Researcher: The target is a Bro-N domain-containing protein from Bacillus: MNAENLEVFKVGEFFYESECGKVRSIRAVEVVDGSVLFLAHDIAKHVLGVSNPFSLTRSVDDRSKVELVLTFTEGQNPQRYILVDLEGLRCMVYRARSSEVNRLDFINWIKQKSVN

The starting nanobody, numbered sequentially along its chain, is: EVQLVESGGGVVQPGGSLRLSCAASGFTFSDYFMSWVRQAPGKGPEWVSSISSIGAFPLYADSVKGRFTISRDNSKNTLYLQMNSLRPEDTALYYCARDKEPGGVRWYGDYDDHSSQGTLVTVSS

Computed backbone of the complex, before any changes:
């Protein structure tokens, strides 16, 4: 993905409620074409329990990831984030050696929530 | 036919308290994250608070943190907002909102459709 050709429509959060009742937040953006991109950091850290997200994002296909400068919290300086589409997310989730959630349940849930 | 009916608004003095209720029908309430949103006169909608499907994960805007408490009773299909230490800037029309889908997705500045009028809260001396 090329950041220069992406127009962010809105920013937000996905809150996955796992079977134990713990909620895991994943920041996301919606592009003007309706597609959704997810913060790779939040997937790695909040869903998979991985301390260094770069180990998972470096193998993601360049077509499925992008670096954007974004502000999620009013008053914070813009920061650089690595975002992934659904295919990049699947790559991260299945490549990770461990996960704090059921991988299939999470993939099915986030796919359902993001295709609208 | 999703329906959300708010109540409990009124006129109170600064420092006072109110408890808002939102009665839900037309959907499986216990499957959805719910939110409170407010709109002050002449301003756009402002997110106030959200709560997870089972009530275990409350979230608050910084402007209300420590003063407001969101809760829900899934057996009564009802969402609540306890508002304490009210200030004049809390004056607004308050309404509840359901997430677009079961589970939780929140787009900042974009709120799900609701078919209610809300409940008016006025904080003035």
């Amino acid at each position: 993905m090329n950041a220069e050709n992406l127009e962010v429509f809105k920013v937000g959060e996905f809150f996955y409620e796992s079977e134990c009742g713990k909620v895991r937040s994943i920041r996301a953006v919606e592009v003007v074409d309706g597609s959704v991109l997810f913060l790779a950091h939040d997937i790695a850290k909040h869903v998979l329990g991985v301390s260094n997200p770069f180990s998972l994002t470096r193998s993601v296909d360049d077509r499925s990831k992008v670096e954007l400068v974004l502000t999620f919290t009013e008053g914070q300086n813009p920061q650089r984030y690595i975002l992934v589409d659904l295919e990049g997310l699947r790559c991260m989730v299945y490549r990770a050696r461990s996960s704090e959630v059921n991988r299939l349940d999470f993939i099915n849930w986030i796919k359902q929530k993001s295709v609208n | 036919e999703v329906q959300l009916v708010e109540s409990g608004g009124g006129v109170v003095q600064p420092g006072g308290s109110l408890r808002l209720s939102c009665a839900a029908s037309g959907f499986t309430f216990s499957d959805y994250f719910m939110s409170w949103v407010r709109q002050a006169p002449g301003k756009g909608p402002e997110w106030v608070s959200s709560i997870s499907s089972i009530g275990a994960f409350p979230l608050y805007a910084d402007s209300v943190k420590g003063r407001f408490t969101i809760s829900r009773d899934n057996s009564k299909n009802t969402l609540y907002l306890q508002m304490n230490s009210l200030r004049p800037e809390d004056t607004a029309l308050y309404y509840c909102a359901r997430d677009k889908e079961p589970g939780g997705v929140r787009w900042y500045g974009d709120y799900d459709d609701h078919s209610s009028q809300g409940t008016l809260v006025t904080v003035s001396s």

Modeller: All structures and binding effects here are computed predictions, not experimental measurements.

Researcher: The first design is P102W/Y108E. Binder P102 makes a backbone hydrogen bond to target K113, while Y108 lies against target V11, G12, E13 and F72, hydrogen bonding to V11 and E13. What happens?

Modeller: The calculation strongly disfavors it and finds no reliable pose. Glutamate removes an aromatic ring and brings negative charge near target E13, but either substitution could be responsible.

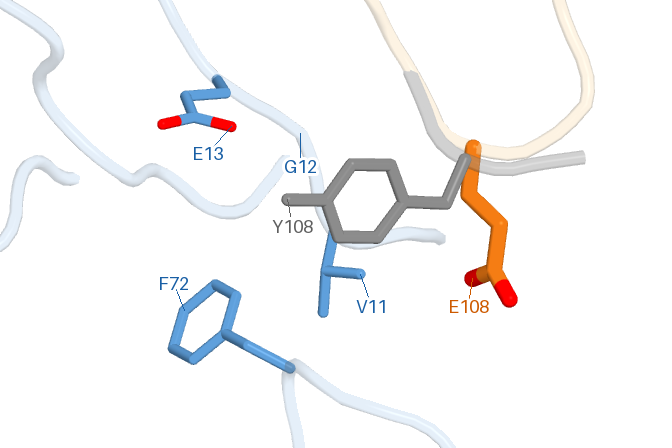
Y108E beside target V11, G12, E13 and F72, with the old side chain gray, the new one orange and target residues blue. Here and below, any dashes link polar atoms that lie close in one sampled model; some don't hold up in repeat predictions, and the text doesn't count them.

Researcher: What about A56G? The alanine only grazes target G21.

Modeller: The calculation is indifferent, so the starting design remains the baseline. Glycine makes no lasting contact, and the lost methyl group apparently contributes little here.

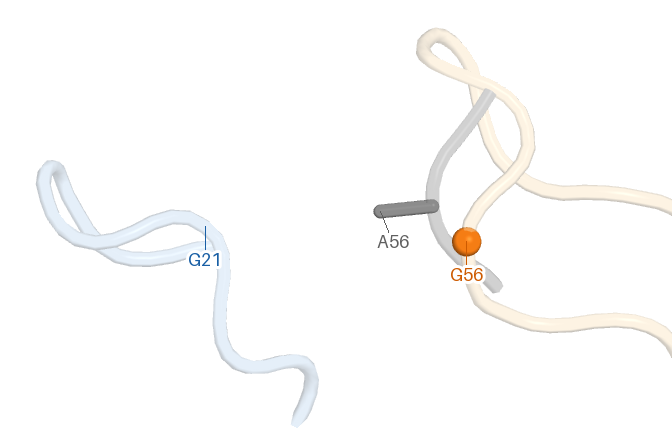
A56G near target G21.

Researcher: In F57L/D112F, the original F57 rests on target F15 and V23, while D112 has no consistent target contact.

Modeller: This pair is favored and becomes the baseline. L57 keeps both partners, and F112 still has none. Binder S52 and I54 gain hydrogen bonds to target E17, and A56 settles against G21, while L59 leaves target F15 and D110 loses its salt bridge to K10. Leucine may let the loop sit closer, though its effect is not isolated.

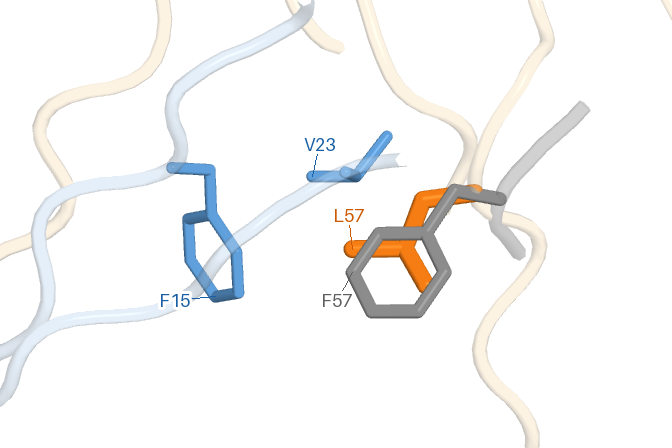
F57L beside target F15 and V23.

Researcher: Binder F33 also rests on target F15. How does F33Y fare?

Modeller: It is strongly disfavored, with no dependable pose. Tyrosine adds only a hydroxyl, which may be hard to accommodate there.

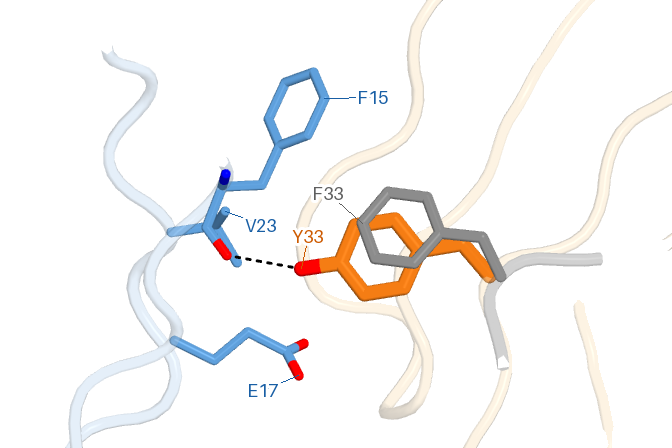
F33Y near target F15, E17 and V23.

Researcher: And F33Y/I54K? Besides F33's contact with target F15, this involves I54, which touches target E17 and bonds to it through the backbone.

Modeller: The calculation disfavors it. Y33 does meet target F15 here, and K54 touches E17, but binder positions 52 to 54 lose their E17 hydrogen bonds and A56 leaves G21. Binder G103 gains a bond to target K113. The contacts do not explain why the penalty is milder than for F33Y alone.

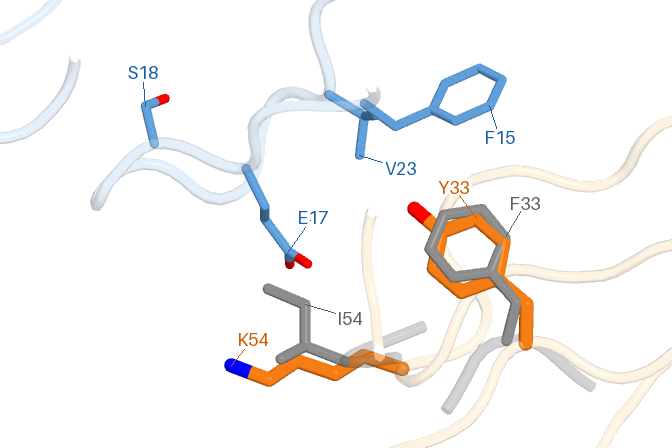
F33Y/I54K with target F15, E17, S18 and V23.

Researcher: F33V replaces the ring against target F15 with a small, branched side chain. What follows?

Modeller: It is heavily disfavored, and no convincing pose emerges. Valine is hydrophobic but probably too short to replace the ring's contact.

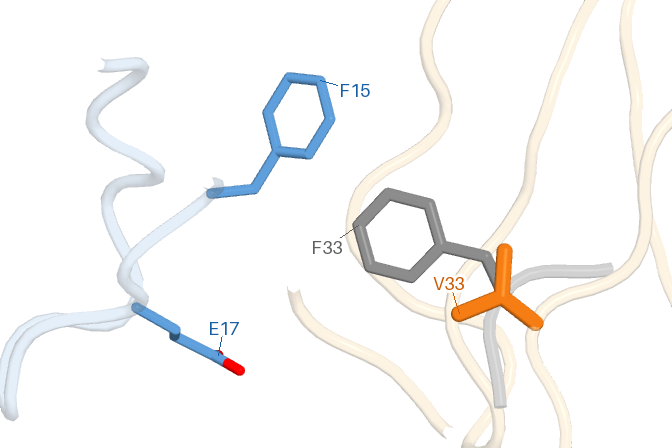
F33V near target F15 and E17.

Researcher: Consider A56L/R106M. Binder A56 sits against target G21, while R106 pairs with the target backbone at E13 and leans on F15.

Modeller: The calculation strongly disfavors this design. Yet those contacts all survive, and binder D110 regains its salt bridge to target K10, so they offer no explanation. Bulk at 56 or lost positive charge near the acidic E13 might matter.

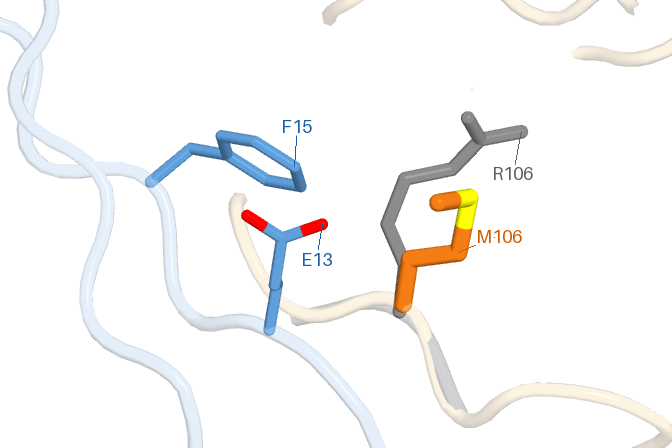
R106M beside target E13 and F15.

Researcher: What does F33N do, putting an amide where the ring meets target F15?

Modeller: It is disfavored by a wide margin, without a trustworthy pose. A small polar group is presumably a poor partner for that aromatic surface.

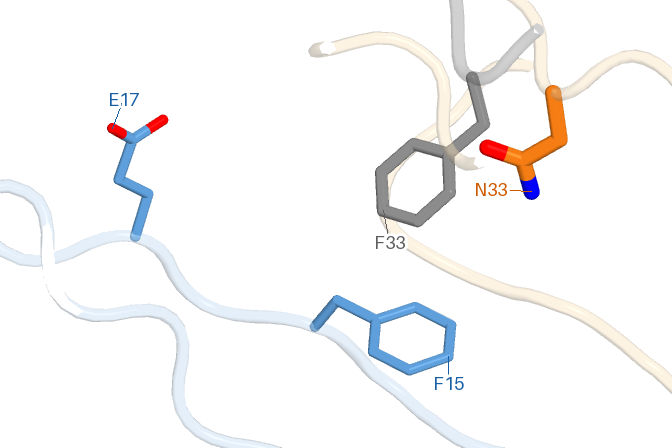
F33N near target F15 and E17.

Researcher: Binder W107 nestles among target K10, V11, G12, F14, A28, V29, E30 and V36. How about W107Y?

Modeller: Tyrosine is strongly disfavored, and the binder cannot be placed with confidence. Its single ring probably cannot cover the broad patch that tryptophan spans across these strands.

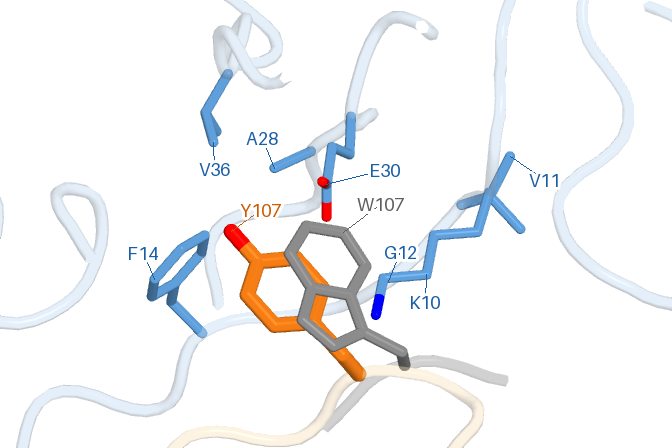
W107Y among target K10, V11, G12, F14, A28, E30 and V36.

Researcher: V105N changes a valine that touches target F14 and, on a helix, K113. What is the result?

Modeller: The calculation heavily disfavors it and gives no reliable pose. Asparagine is similar in size, so the likely cost is burying a polar amide against target F14.

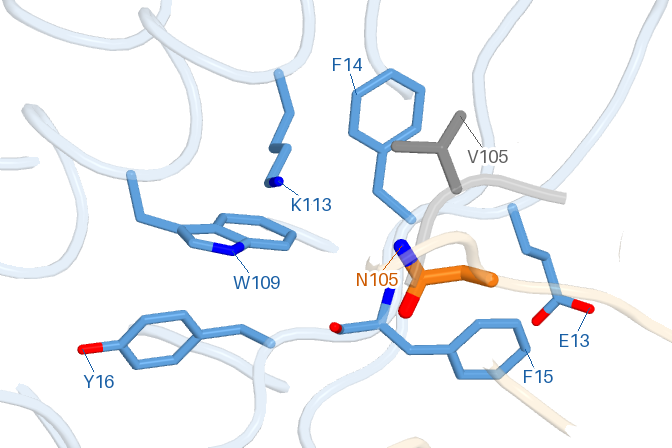
V105N laid onto the earlier design's pose, with target E13, F14, F15, Y16, W109 and K113.

Researcher: What about A56G on the present baseline, where the alanine rests against target G21?

Modeller: Here it is favored, and it is carried forward. The backbones of binder G55 and G56 both gain hydrogen bonds to target E17. Glycine's flexibility may let the loop curl around the carboxylate. Since it makes no difference in the starting design, the benefit seems to depend on F57L/D112F.

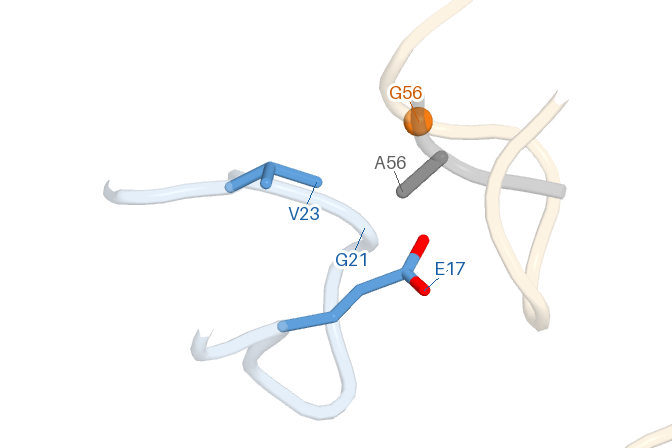
A56G with target E17, G21 and V23.

Researcher: F33L/Y108D replaces two rings, one against target F15 and the other along V11, G12, E13 and F72. How does it compare?

Modeller: It is strongly disfavored, leaving no credible pose to inspect. That fits the earlier losses with F33 substitutions and with an acid at 108, but their shares cannot be separated.

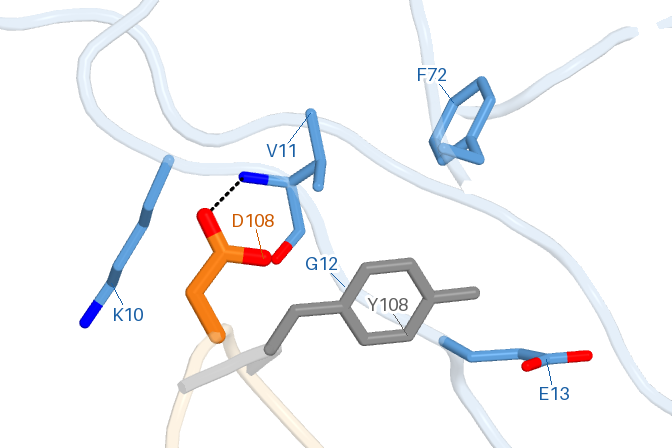
Y108D near target K10, V11, G12, E13 and F72.

Researcher: Binder G55 bonds to target E17 through its backbone. What does G55A do?

Modeller: The calculation disfavors it. A55 keeps the bond, but G56 loses its own, and binder L57 and W107 lose touch with target F15 and A28, respectively. Binder F33, S52 and S53 gain E17 contacts, so the methyl group may shift the loop into a less suitable arrangement.

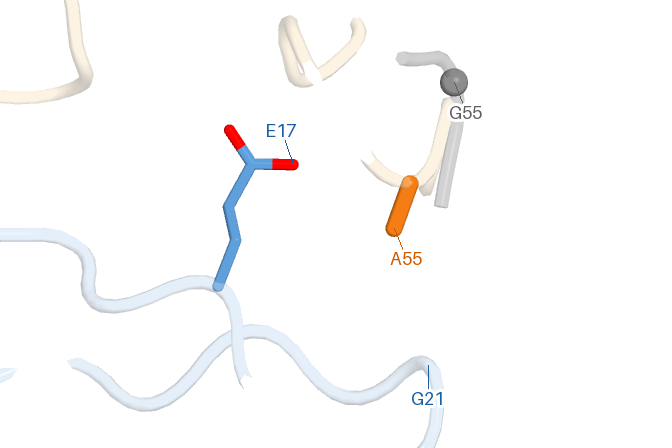
G55A near target E17 and G21, with the old binder laid onto the new pose.

Researcher: And G56N/Y108H? G56 bonds to target E17, while Y108 covers target V11, G12, E13 and F72.

Modeller: That combination is disfavored. N56 bonds to the target backbone at G21 instead, and binder S52 and G55 lose their E17 bonds, though S53 gains one. H108 keeps target V11 and F72, adding a bond to the F72 backbone, but gives up G12 and E13. Either the rearranged loop or the smaller ring could be the cost.

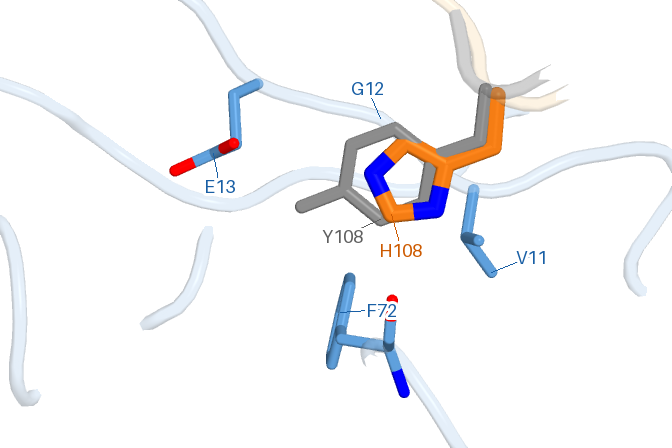
Y108H beside target V11, G12, E13 and F72.

Researcher: S53P/V105G alters a serine whose backbone bonds to target E17 and the valine against target F14 and K113. What is predicted?

Modeller: The design is heavily disfavored. P53 only brushes target E17, and G105 scarcely reaches E13 and F14. Binder R106 leaves target F15, and K100 approaches the like-charged target K10, although D110 regains its salt bridge there. Proline has no backbone NH to donate and glycine no side chain to bury, so both plausibly contribute.

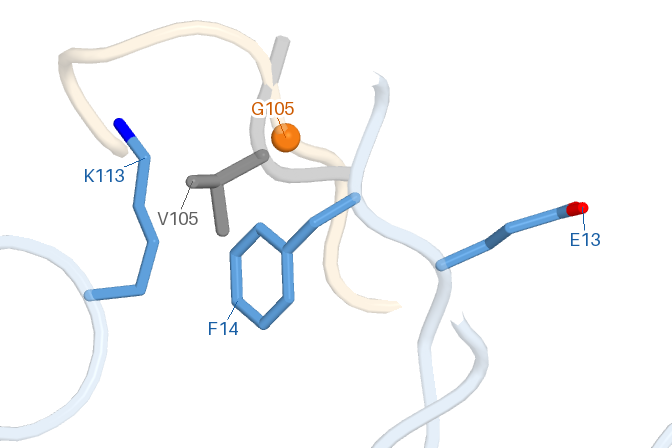
V105G near target E13, F14 and K113.

Researcher: How does S53R fare, at that same serine bonded to target E17?

Modeller: The calculation favors it, making it the baseline. R53 keeps the backbone bond and adds no contact, so the reason is unclear. Longer-range attraction to the acidic target surface is one possibility.

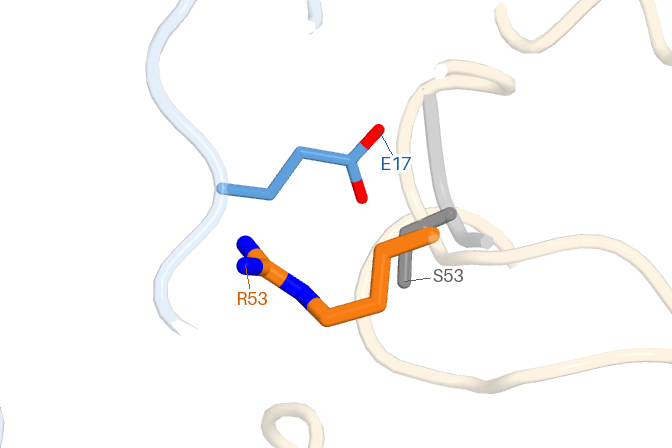
S53R beside target E17.

Researcher: In R53L/I54Y, both old residues bond to target E17 through their backbones, and I54 also rests against it. What happens?

Modeller: This design is favored and becomes the baseline. Both bonds persist, and Y54 extends over target E17, S18 and E19. That wider contact may explain the gain, though neither substitution is isolated. Position 53 evidently does not require a positive charge.

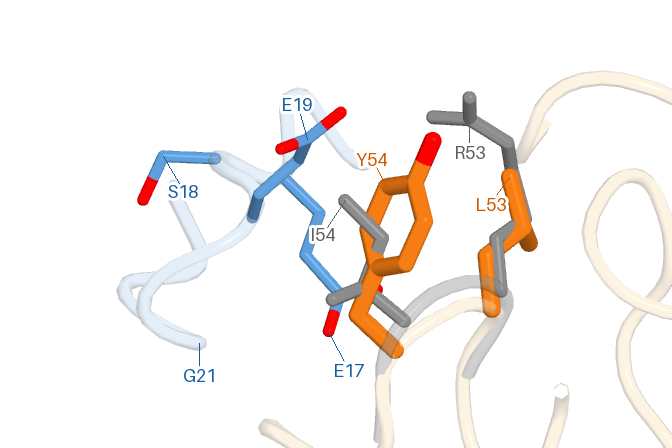
R53L/I54Y with target E17, S18, E19 and G21.

Researcher: Which design ranks highest overall?

Modeller: That one, carrying S53L/I54Y/A56G/F57L/D112F relative to the start. The calculation strongly favors it over the starting design and models its interface with confidence. Its sequence is: EVQLVESGGGVVQPGGSLRLSCAASGFTFSDYFMSWVRQAPGKGPEWVSSISLYGGLPLYADSVKGRFTISRDNSKNTLYLQMNSLRPEDTALYYCARDKEPGGVRWYGDYFDHSSQGTLVTVSS

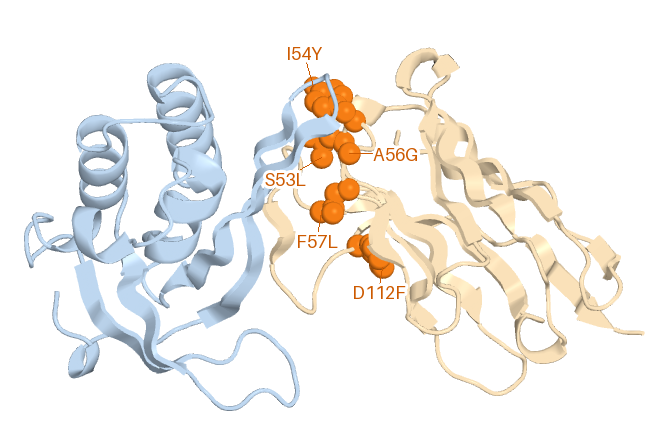
The whole final complex, with the target pale blue, the binder pale orange and side chains that differ from the start as orange spheres.

Researcher: What does this target want from a binder?

Modeller: The predictions favor two gripping regions. In one, binder G104, R106 and Y108 pair backbone to backbone with the target strand at F15, E13 and V11. The preferred side chains are tryptophan at 107 across the strands, nonpolar valine at 105 against target F14, and tyrosine at 108 reaching E13 and F72. Support for keeping R106 and Y108 comes only from paired substitutions.

In the other, binder residues 52 to 56 surround target E17 with hydrogen bonds, mostly from the backbone. The predictions favor glycines at 55 and 56 and, as a pair, leucine at 53 with tyrosine at 54. Alongside, phenylalanine at 33 meets target F15, and leucine at 57 covers F15 and V23.

They argue against replacing F33, shrinking W107, making 105 polar or adding a methyl at 55. With less certainty about individual causes, they also disfavor proline at 53, larger residues at 56, glycine at 105 and acids at 108.